Student: How can a nanobody grip a site where oily and aromatic side chains lie among charges of both signs? The target is a Bacteroidota protein containing an Activator of Hsp90 ATPase homologue 1/2-like C-terminal domain.

Target sequence: MQRENKTVVPEIITIRLFNHPINQVFNAWADPQLLAQWWGPKGFSNTFHEFDFTAGGEWKFTMHAPDGTDYFNECRFVEIKSPDKIVLEHIEPIHTFTVTATFEELNKSTRLSFSMQFDLLSEYEKLHHFIAAANEENFDRLEYVLQHQK

Starting nanobody: QVQLQESGGGLVQAGGSLRLSCAASERTSSLVWVGWFRQGPGKEREFAAAIASRNGSTYYADSVKGRFTISRDNDKNTVYLQMNSLKPDDTAVYYCAADKIDLGIFIYNHDLWEYWGQGTQVTVSS

This is the structural model for those sequences.
């Protein structure tokens, strides 16, 4: 069968260990009041227009860049398995990618594996360093939210 | 290989208007992004406006929202920046830029844009 000759899909993987229980880390994705605080790289803020946190649900939001530029985004949740996994597709505006977030509880901590799979190799080749850096900033912001929500 | 030529700069009084043009040597439909950056005296080059060629969506930095309008004419392979209600702080060299890759939320980063014009000076007097 020719499936053994799969083309490697362009993928950026970010792994972070959070010193917080899995249900707390997962809830930071599930609660729109929390998610809006940390989604995106340093200096970005969010306005959510639709957020239906279920398989097939829509997530529509505007990201506000530090210079005031607004980026409308449309995503769809593909799979949600609380508290272990979230899969979503970024659909609009121009480029598409699939996010898979997996959560593993290790003692009293949570390991997040965050995968971004791109449809186009050219986008990956140009942007992967910038996206990887943005993801690290994004998860620093998640860490801040987790530390401040007792 | 993509050449961009700006025109339309000049001296204008505060409150006035100018229209900048950027002529591209290739069809604008082959470019994913066309936009404008500006560099004021002693300042870093900063994003002002962009248009996504495929769907026509427009993007603006807060400093120009409501005053500047980016548009395109695909028949002429030209992108325009209509600048209204000009302020002395708008004084800058304005650069047309383009790219064939979707830059996403990174369109603000001038280092990622591959093709650049030579710039046109806009001076807004008080």
């Amino acid at each position: 069968m020719q499936r053994e000759n799969k083309t490697v899909v362009p993928e950026i993987i970010t792994i972070r260990l959070f010193n917080h229980p899995i249900n707390q880390v997962f809830n930071a994705w599930a609660d729109p009041q929390l998610l809006a605080q940390w989604w995106g790289p340093k200096g970005f803020s969010n306005t959510f227009h639709e957020f239906d946190f279920t398989a097939g649900g829509e997530w529509k939001f505007t990201m506000h860049a530090p210079d005031g530029t607004d980026y409308f985004n449309e995503c769809r949740f593909v799979e949600i398995k609380s508290p272990d996994k979230i899969v979503l597709e970024h659909i609009e505006p121009i480029h598409t990618f699939t996010v898979t977030a997996t959560f593993e509880e290790l003692n009293k901590s949570t390991r997040l594996s965050f995968s971004m799979q791109f449809d186009l190799l050219s986008e990956y080749e140009k942007l992967h360093h910038f996206i990887a850096a943005a993801n690290e900033e994004n998860f620093d912001r998640l860490e801040y939210v987790l530390q401040h929500q007792k | 290989q993509v050449q961009l030529q700006e025109s339309g700069g000049g001296l204008v009084q505060a409150g006035g208007s100018l229209r900048l043009s950027c002529a591209a040597s290739e069809r604008t439909s082959s470019l994913v992004w066309v936009g404008w950056f500006r560099q004021g005296p002693g300042k870093e080059r900063e994003f002002a406006a962009a248009i996504a060629s495929r769907n026509g969506s427009t993007y603006y930095a807060d400093s120009v929202k409501g005053r500047f309008t980016i548009s395109r004419d695909n028949d002429k392979n030209t992108v325009y920046l209509q600048m209204n209600s000009l302020k002395p702080d708008d004084t800058a060299v304005y650069y047309c830029a383009a790219d064939k890759i979707d830059l996403g939320i990174f369109i603000y980063n001038h280092d990622l844009w591959e093709y650049w014009g030579q710039g046109t000076q806009v001076t807004v007097s008080s």

Tutor: It must cover the nonpolar surface while accommodating the polar groups. Structures and binding changes here are all computed, with nothing measured. Numbering runs sequentially along each chain, without an antibody scheme. Each trial modifies the parent sequence, the best binder design so far.

Student: What do Ile101→Val in CDR3 and Trp113→Tyr do?

Tutor: Predicted affinity falls, so the parent stays. Valine keeps isoleucine's contacts with target Ser122, Glu123 and Lys126, and neither residue at 113 steadily touches the target. The contacts don't explain the loss.

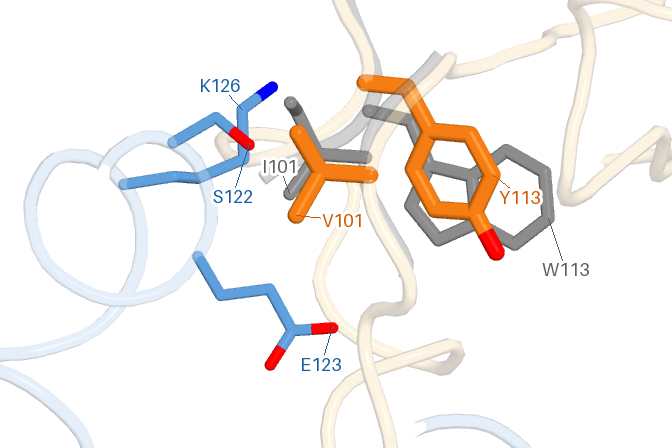
Ile101→Val and Trp113→Tyr with target Ser122, Glu123 and Lys126; old side chains are gray, new ones orange and target residues blue. Dashes in these pictures mark polar contacts in a single prediction; the discussion ignores those that don't recur across predictions.

Student: And Ser57→Ile in CDR2 with Asp111→Glu in CDR3?

Tutor: That is a poorer predicted binder and is dropped. Neither position has a lasting target contact before or after, leaving the cause unclear.

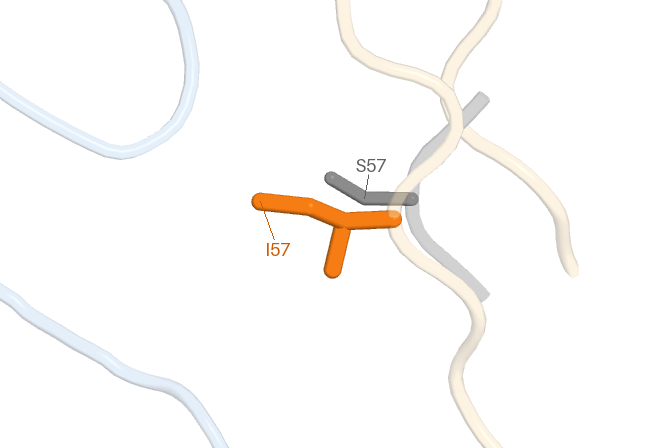
Ser57→Ile, with no target residue near enough to draw.

Student: What about Ala52→Leu in CDR2 and Asp102→Asn in CDR3?

Tutor: The pair is predicted to bind more tightly and becomes the parent. Asp102 sits near target Glu123, so a neutral amide plausibly relieves repulsion. Its hydrogen bond moves from the target's His95 backbone to that of Ile94. Leu52 brushes target Pro93 as well as Ile94, and binder Arg54 gains a salt bridge to target Glu92. Either substitution could be responsible.

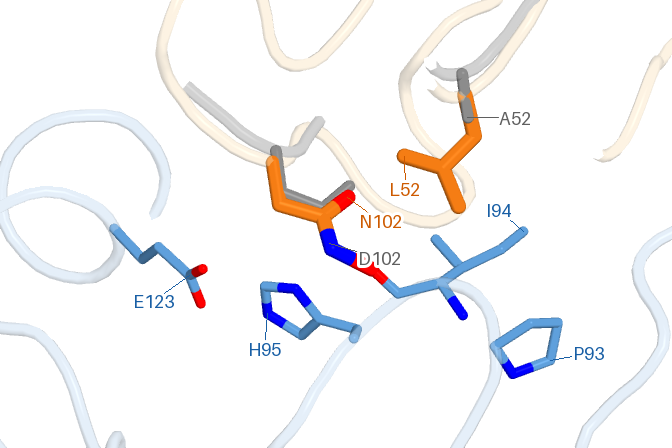
Asp102→Asn and Ala52→Leu with target Pro93, Ile94, His95 and Glu123.

Student: Suppose we take Asn55→Gly, Ile101→Leu and Leu103→Lys.

Tutor: Predicted affinity falls sharply, and none is kept. Leu103 lies against target Lys126, whereas lysine brings a like, probably repulsive, charge there. Leu101 loses target Ser122 and Glu123, and Gly55 loses a faint contact with target Pro93.

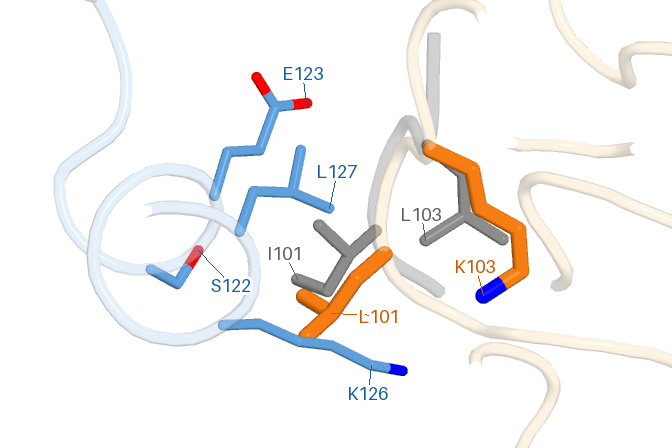
Ile101→Leu and Leu103→Lys with target Ser122, Glu123, Lys126 and Leu127.

Student: How about Trp33→Ile in CDR1, with Ile101→Val and Glu114→Asp?

Tutor: These come out ahead in the prediction and form the new parent. Glu114 only grazes target Lys126, but the shorter Asp114 makes a salt bridge with it, a plausible source of the gain. Val101 retains its contacts, Ile33 gives up a light touch on target Ile94, and binder Asn102 and Ile105 each lose a hydrogen bond. Valine at 101 has now accompanied both a loss and a gain, so its own effect is uncertain.

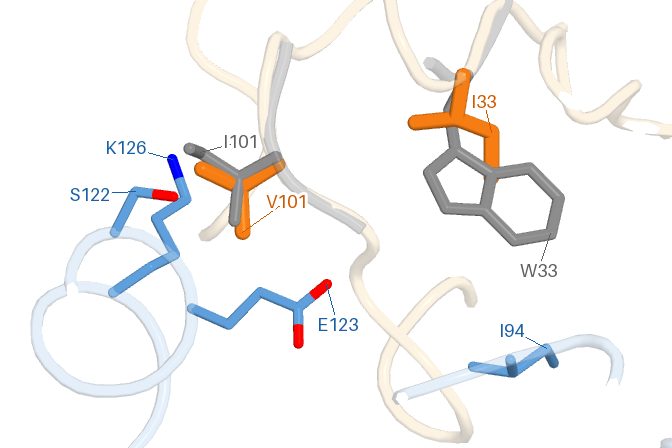
Ile101→Val and Trp33→Ile with target Ile94, Ser122, Glu123 and Lys126.

Student: What happens with Arg54→His and Leu112→Trp?

Tutor: The variant is predicted to bind much more weakly and is discarded. His54 rests on target Ile94 but forfeits arginine's salt bridge to Glu92, a likely cost. Trp112 preserves leucine's backbone hydrogen bond to target Lys126 and its contact with Phe130, though its bulk may matter.

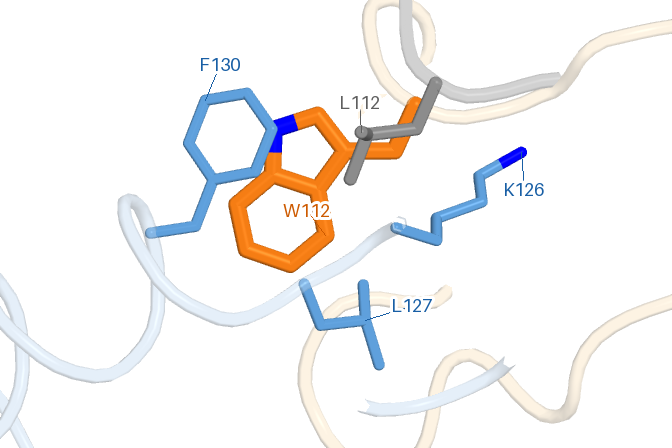
Leu112→Trp with target Lys126, Leu127 and Phe130.

Student: And Ile107→Met, Tyr108→Gly and Asp111→Glu, all in CDR3?

Tutor: Predicted affinity rises, and all three are carried forward. Met107 lies against target Tyr71 as isoleucine does, Gly108 loses a slight contact with target Asp67, and Glu111 still has no steady partner. Elsewhere, binder Ile105 reaches target Met63, binder Leu112 reaches target Leu127, and binder Asn102 regains its hydrogen bond. Perhaps a more flexible loop settles better.

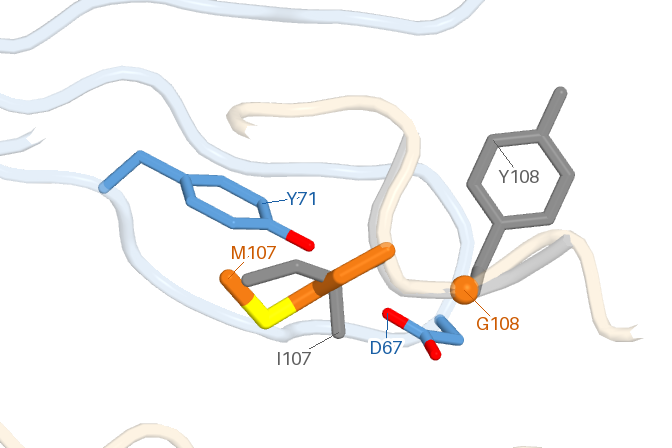
Ile107→Met and Tyr108→Gly with target Asp67 and Tyr71.

Student: What of Asn102→Glu, Leu103→Val and Asn109→Ser?

Tutor: They fall far behind in the prediction and are dropped. No reliable binding arrangement emerges. Glutamate may restore repulsion with target Glu123, and valine may cover Lys126 less well than leucine. Asn109 only skims target Phe130 in the parent.

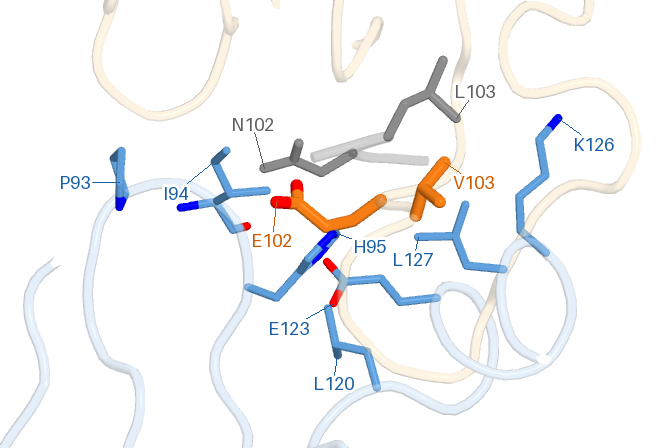
Asn102→Glu and Leu103→Val, overlaid on the parent's pose, with target Ile94, His95, Glu123 and Lys126.

Student: How do Arg54→Pro, Asn55→Asp and Asp114→Glu fare?

Tutor: They give a much poorer predicted binder, so the parent stands. The nanobody docks differently, with none of these positions in steady contact. The salt bridges to target Glu92 and Lys126 from positions 54 and 114 both vanish, which suggests they help hold the orientation.

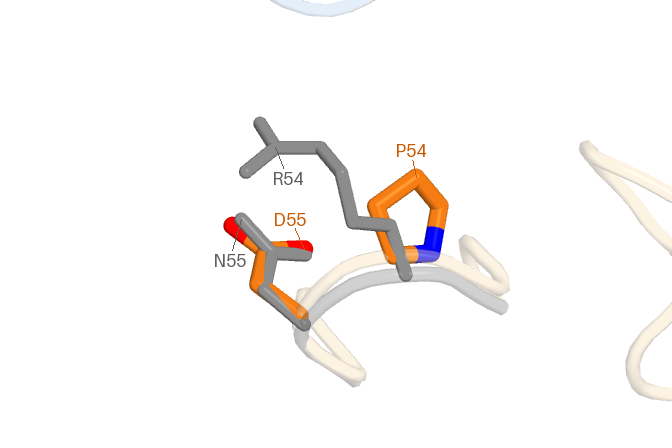
Arg54→Pro and Asn55→Asp, with the parent overlaid on the new pose and no target residue near enough to draw.

Student: Consider Ser57→Leu, Tyr59→Lys and Leu112→Phe.

Tutor: These are expected to hurt badly and are left behind. The binder shifts. In CDR2, Lys59 hydrogen-bonds to the target's Asp70 backbone but loses tyrosine's contact with Tyr71, while Leu57 just brushes Pro93. Phe112 loses target Leu127, and binder Tyr60 loses its backbone hydrogen bond to target Thr69. The new polar contact apparently cannot compensate.

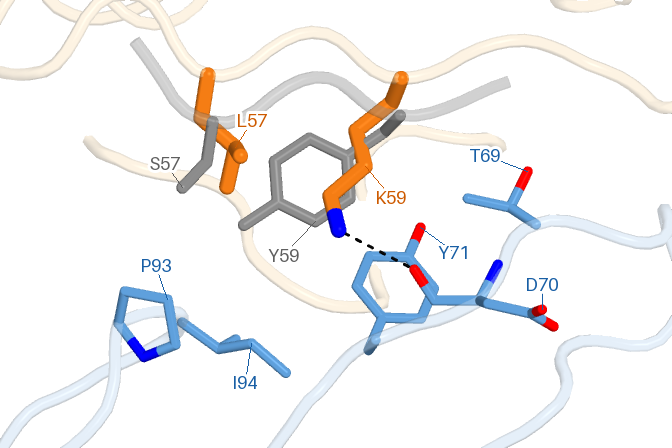
Tyr59→Lys and Ser57→Leu with target Thr69, Asp70, Tyr71 and Pro93.

Student: What about Leu103→Trp, Leu112→Tyr and Asp114→Tyr?

Tutor: Predicted affinity drops steeply, with no dependable placement, and the parent remains. All three original residues meet target Lys126. Large rings may crowd that helix, and tyrosine cannot reproduce aspartate's salt bridge.

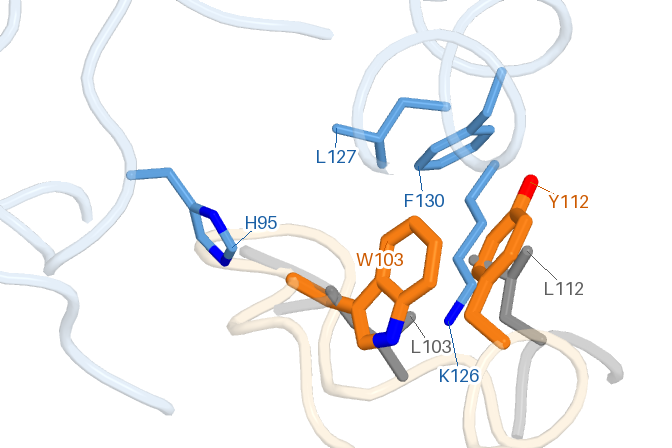
Leu112→Tyr and Leu103→Trp with target His95, Lys126, Leu127 and Phe130.

Student: And Val101→Ile with Ile105→Val?

Tutor: The pair comes out far behind in the prediction and is rejected. The binder moves: Val105 leaves target Pro41, Phe44, Met63 and Tyr71 to graze Phe97 and Met116, while Ile101 leaves its helix for Phe44. Earlier parents accommodate Ile101, so I suspect valine is too small to anchor position 105.

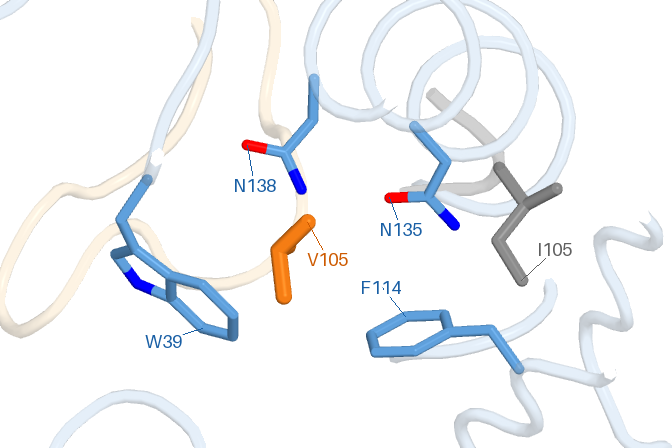
Ile105→Val, with the parent overlaid on the new pose, near target Trp39, Phe114, Asn135 and Asn138.

Student: What do Val101→Ala and Asn102→Ser give?

Tutor: A far weaker predicted binder with no trustworthy pose, so neither is retained. Shortening both may loosen the loop's hold on target Ser122, Glu123 and Lys126, and on Ile94 and His95.

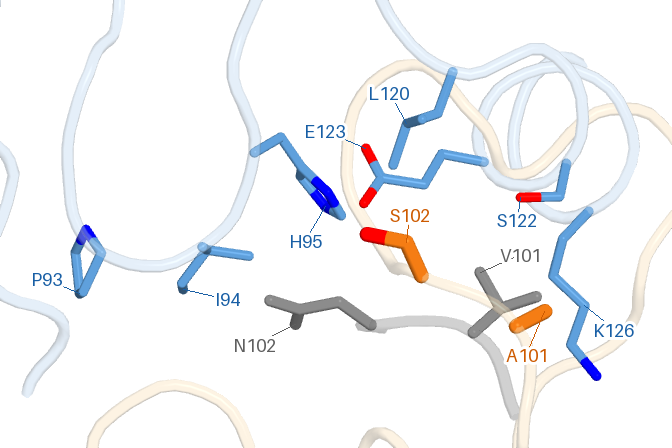
Asn102→Ser and Val101→Ala, overlaid on the parent's pose, with target Ile94, His95, Ser122, Glu123 and Lys126.

Student: And Asp99→Asn with Asn102→Gly?

Tutor: Predicted binding is about unchanged, and the parent stays. Position 99 loses its salt bridge to target Lys126, and 102 its hydrogen bond to Ile94. Binder Leu52 and Leu112 gain packing against those residues, perhaps compensating. Tolerance of glycine hints that Ala101 matters more than Ser102 in the previous trial.

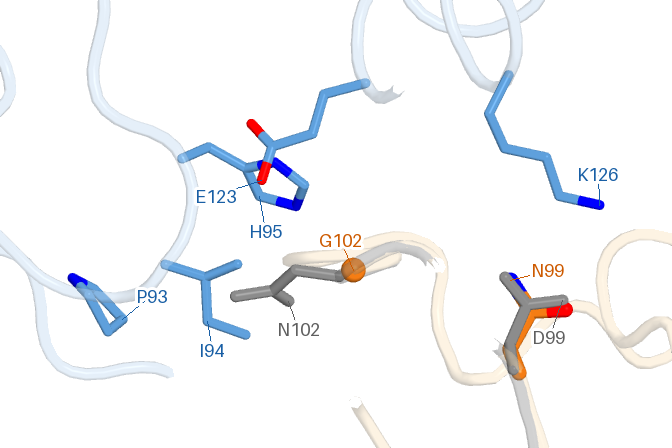
Asn102→Gly and Asp99→Asn with target Ile94, His95, Glu123 and Lys126.

Student: What about Tyr59→Arg, Leu103→Val and Phe106→Lys?

Tutor: They are expected to hurt greatly and are not kept. No convincing complex emerges. Charges replace the rings lying on target Thr69 and Tyr71, and on Phe130, Ile131 and Ala134, probably a poor match for largely nonpolar surfaces. Valine also shortens the side chain facing target Lys126.

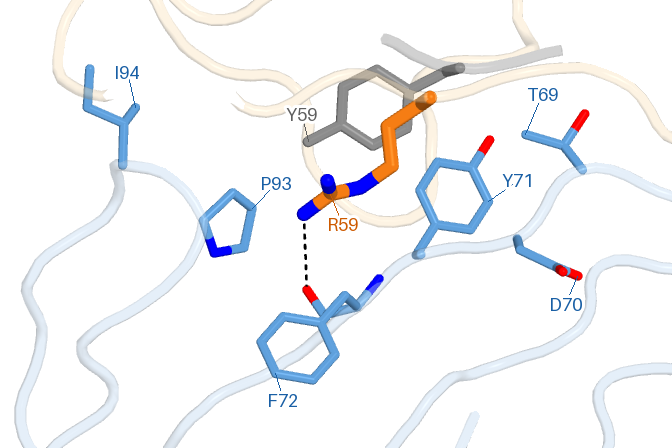
Tyr59→Arg with target Thr69, Asp70, Tyr71 and Ile94.

Student: Which design is best overall?

Tutor: The parent from the seventh trial, a far better predicted binder than the start, with a confidently modelled interface.

Final sequence: QVQLQESGGGLVQAGGSLRLSCAASERTSSLVIVGWFRQGPGKEREFAAAILSRNGSTYYADSVKGRFTISRDNDKNTVYLQMNSLKPDDTAVYYCAADKVNLGIFMGNHELWDYWGQGTQVTVSS

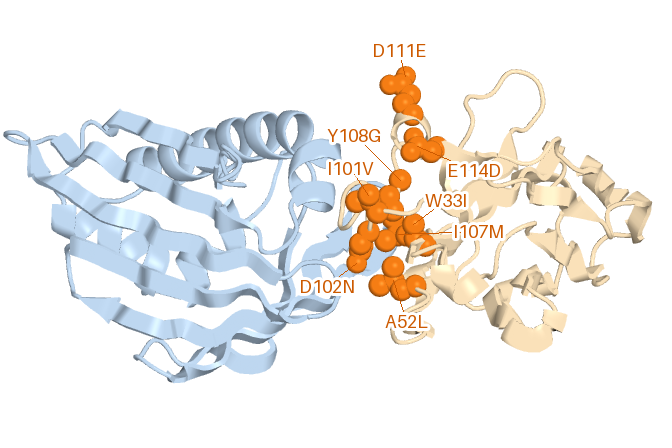
The final complex, target pale blue and binder pale orange, with side chains that differ from the start as orange spheres.

Student: So what does this target want?

Tutor: Since substitutions come in groups, the lessons are inferences. The predictions favor a nonpolar CDR3 core: Ile105 against target Pro41, Phe44, Met63 and Tyr71, Phe106 against Phe130, Ile131 and Ala134, and Met107 on Tyr71. They favor medium aliphatic side chains at binder 101, 103 and 112 along the target's Lys126 helix, and a neutral residue at 102. Binder Tyr59 covers target Tyr71, while binder Arg54 and Asp114 pair with target Glu92 and Lys126. Framework Tyr60, Asp62 and Lys65, never varied, make polar contacts along target Asp67 to Asp70.

The predictions disfavor acid at binder 102, positive charge at 59, 103 or 106, aromatic rings at 112, shrinking 101 to alanine or 103 and 105 to valine, and giving up Arg54.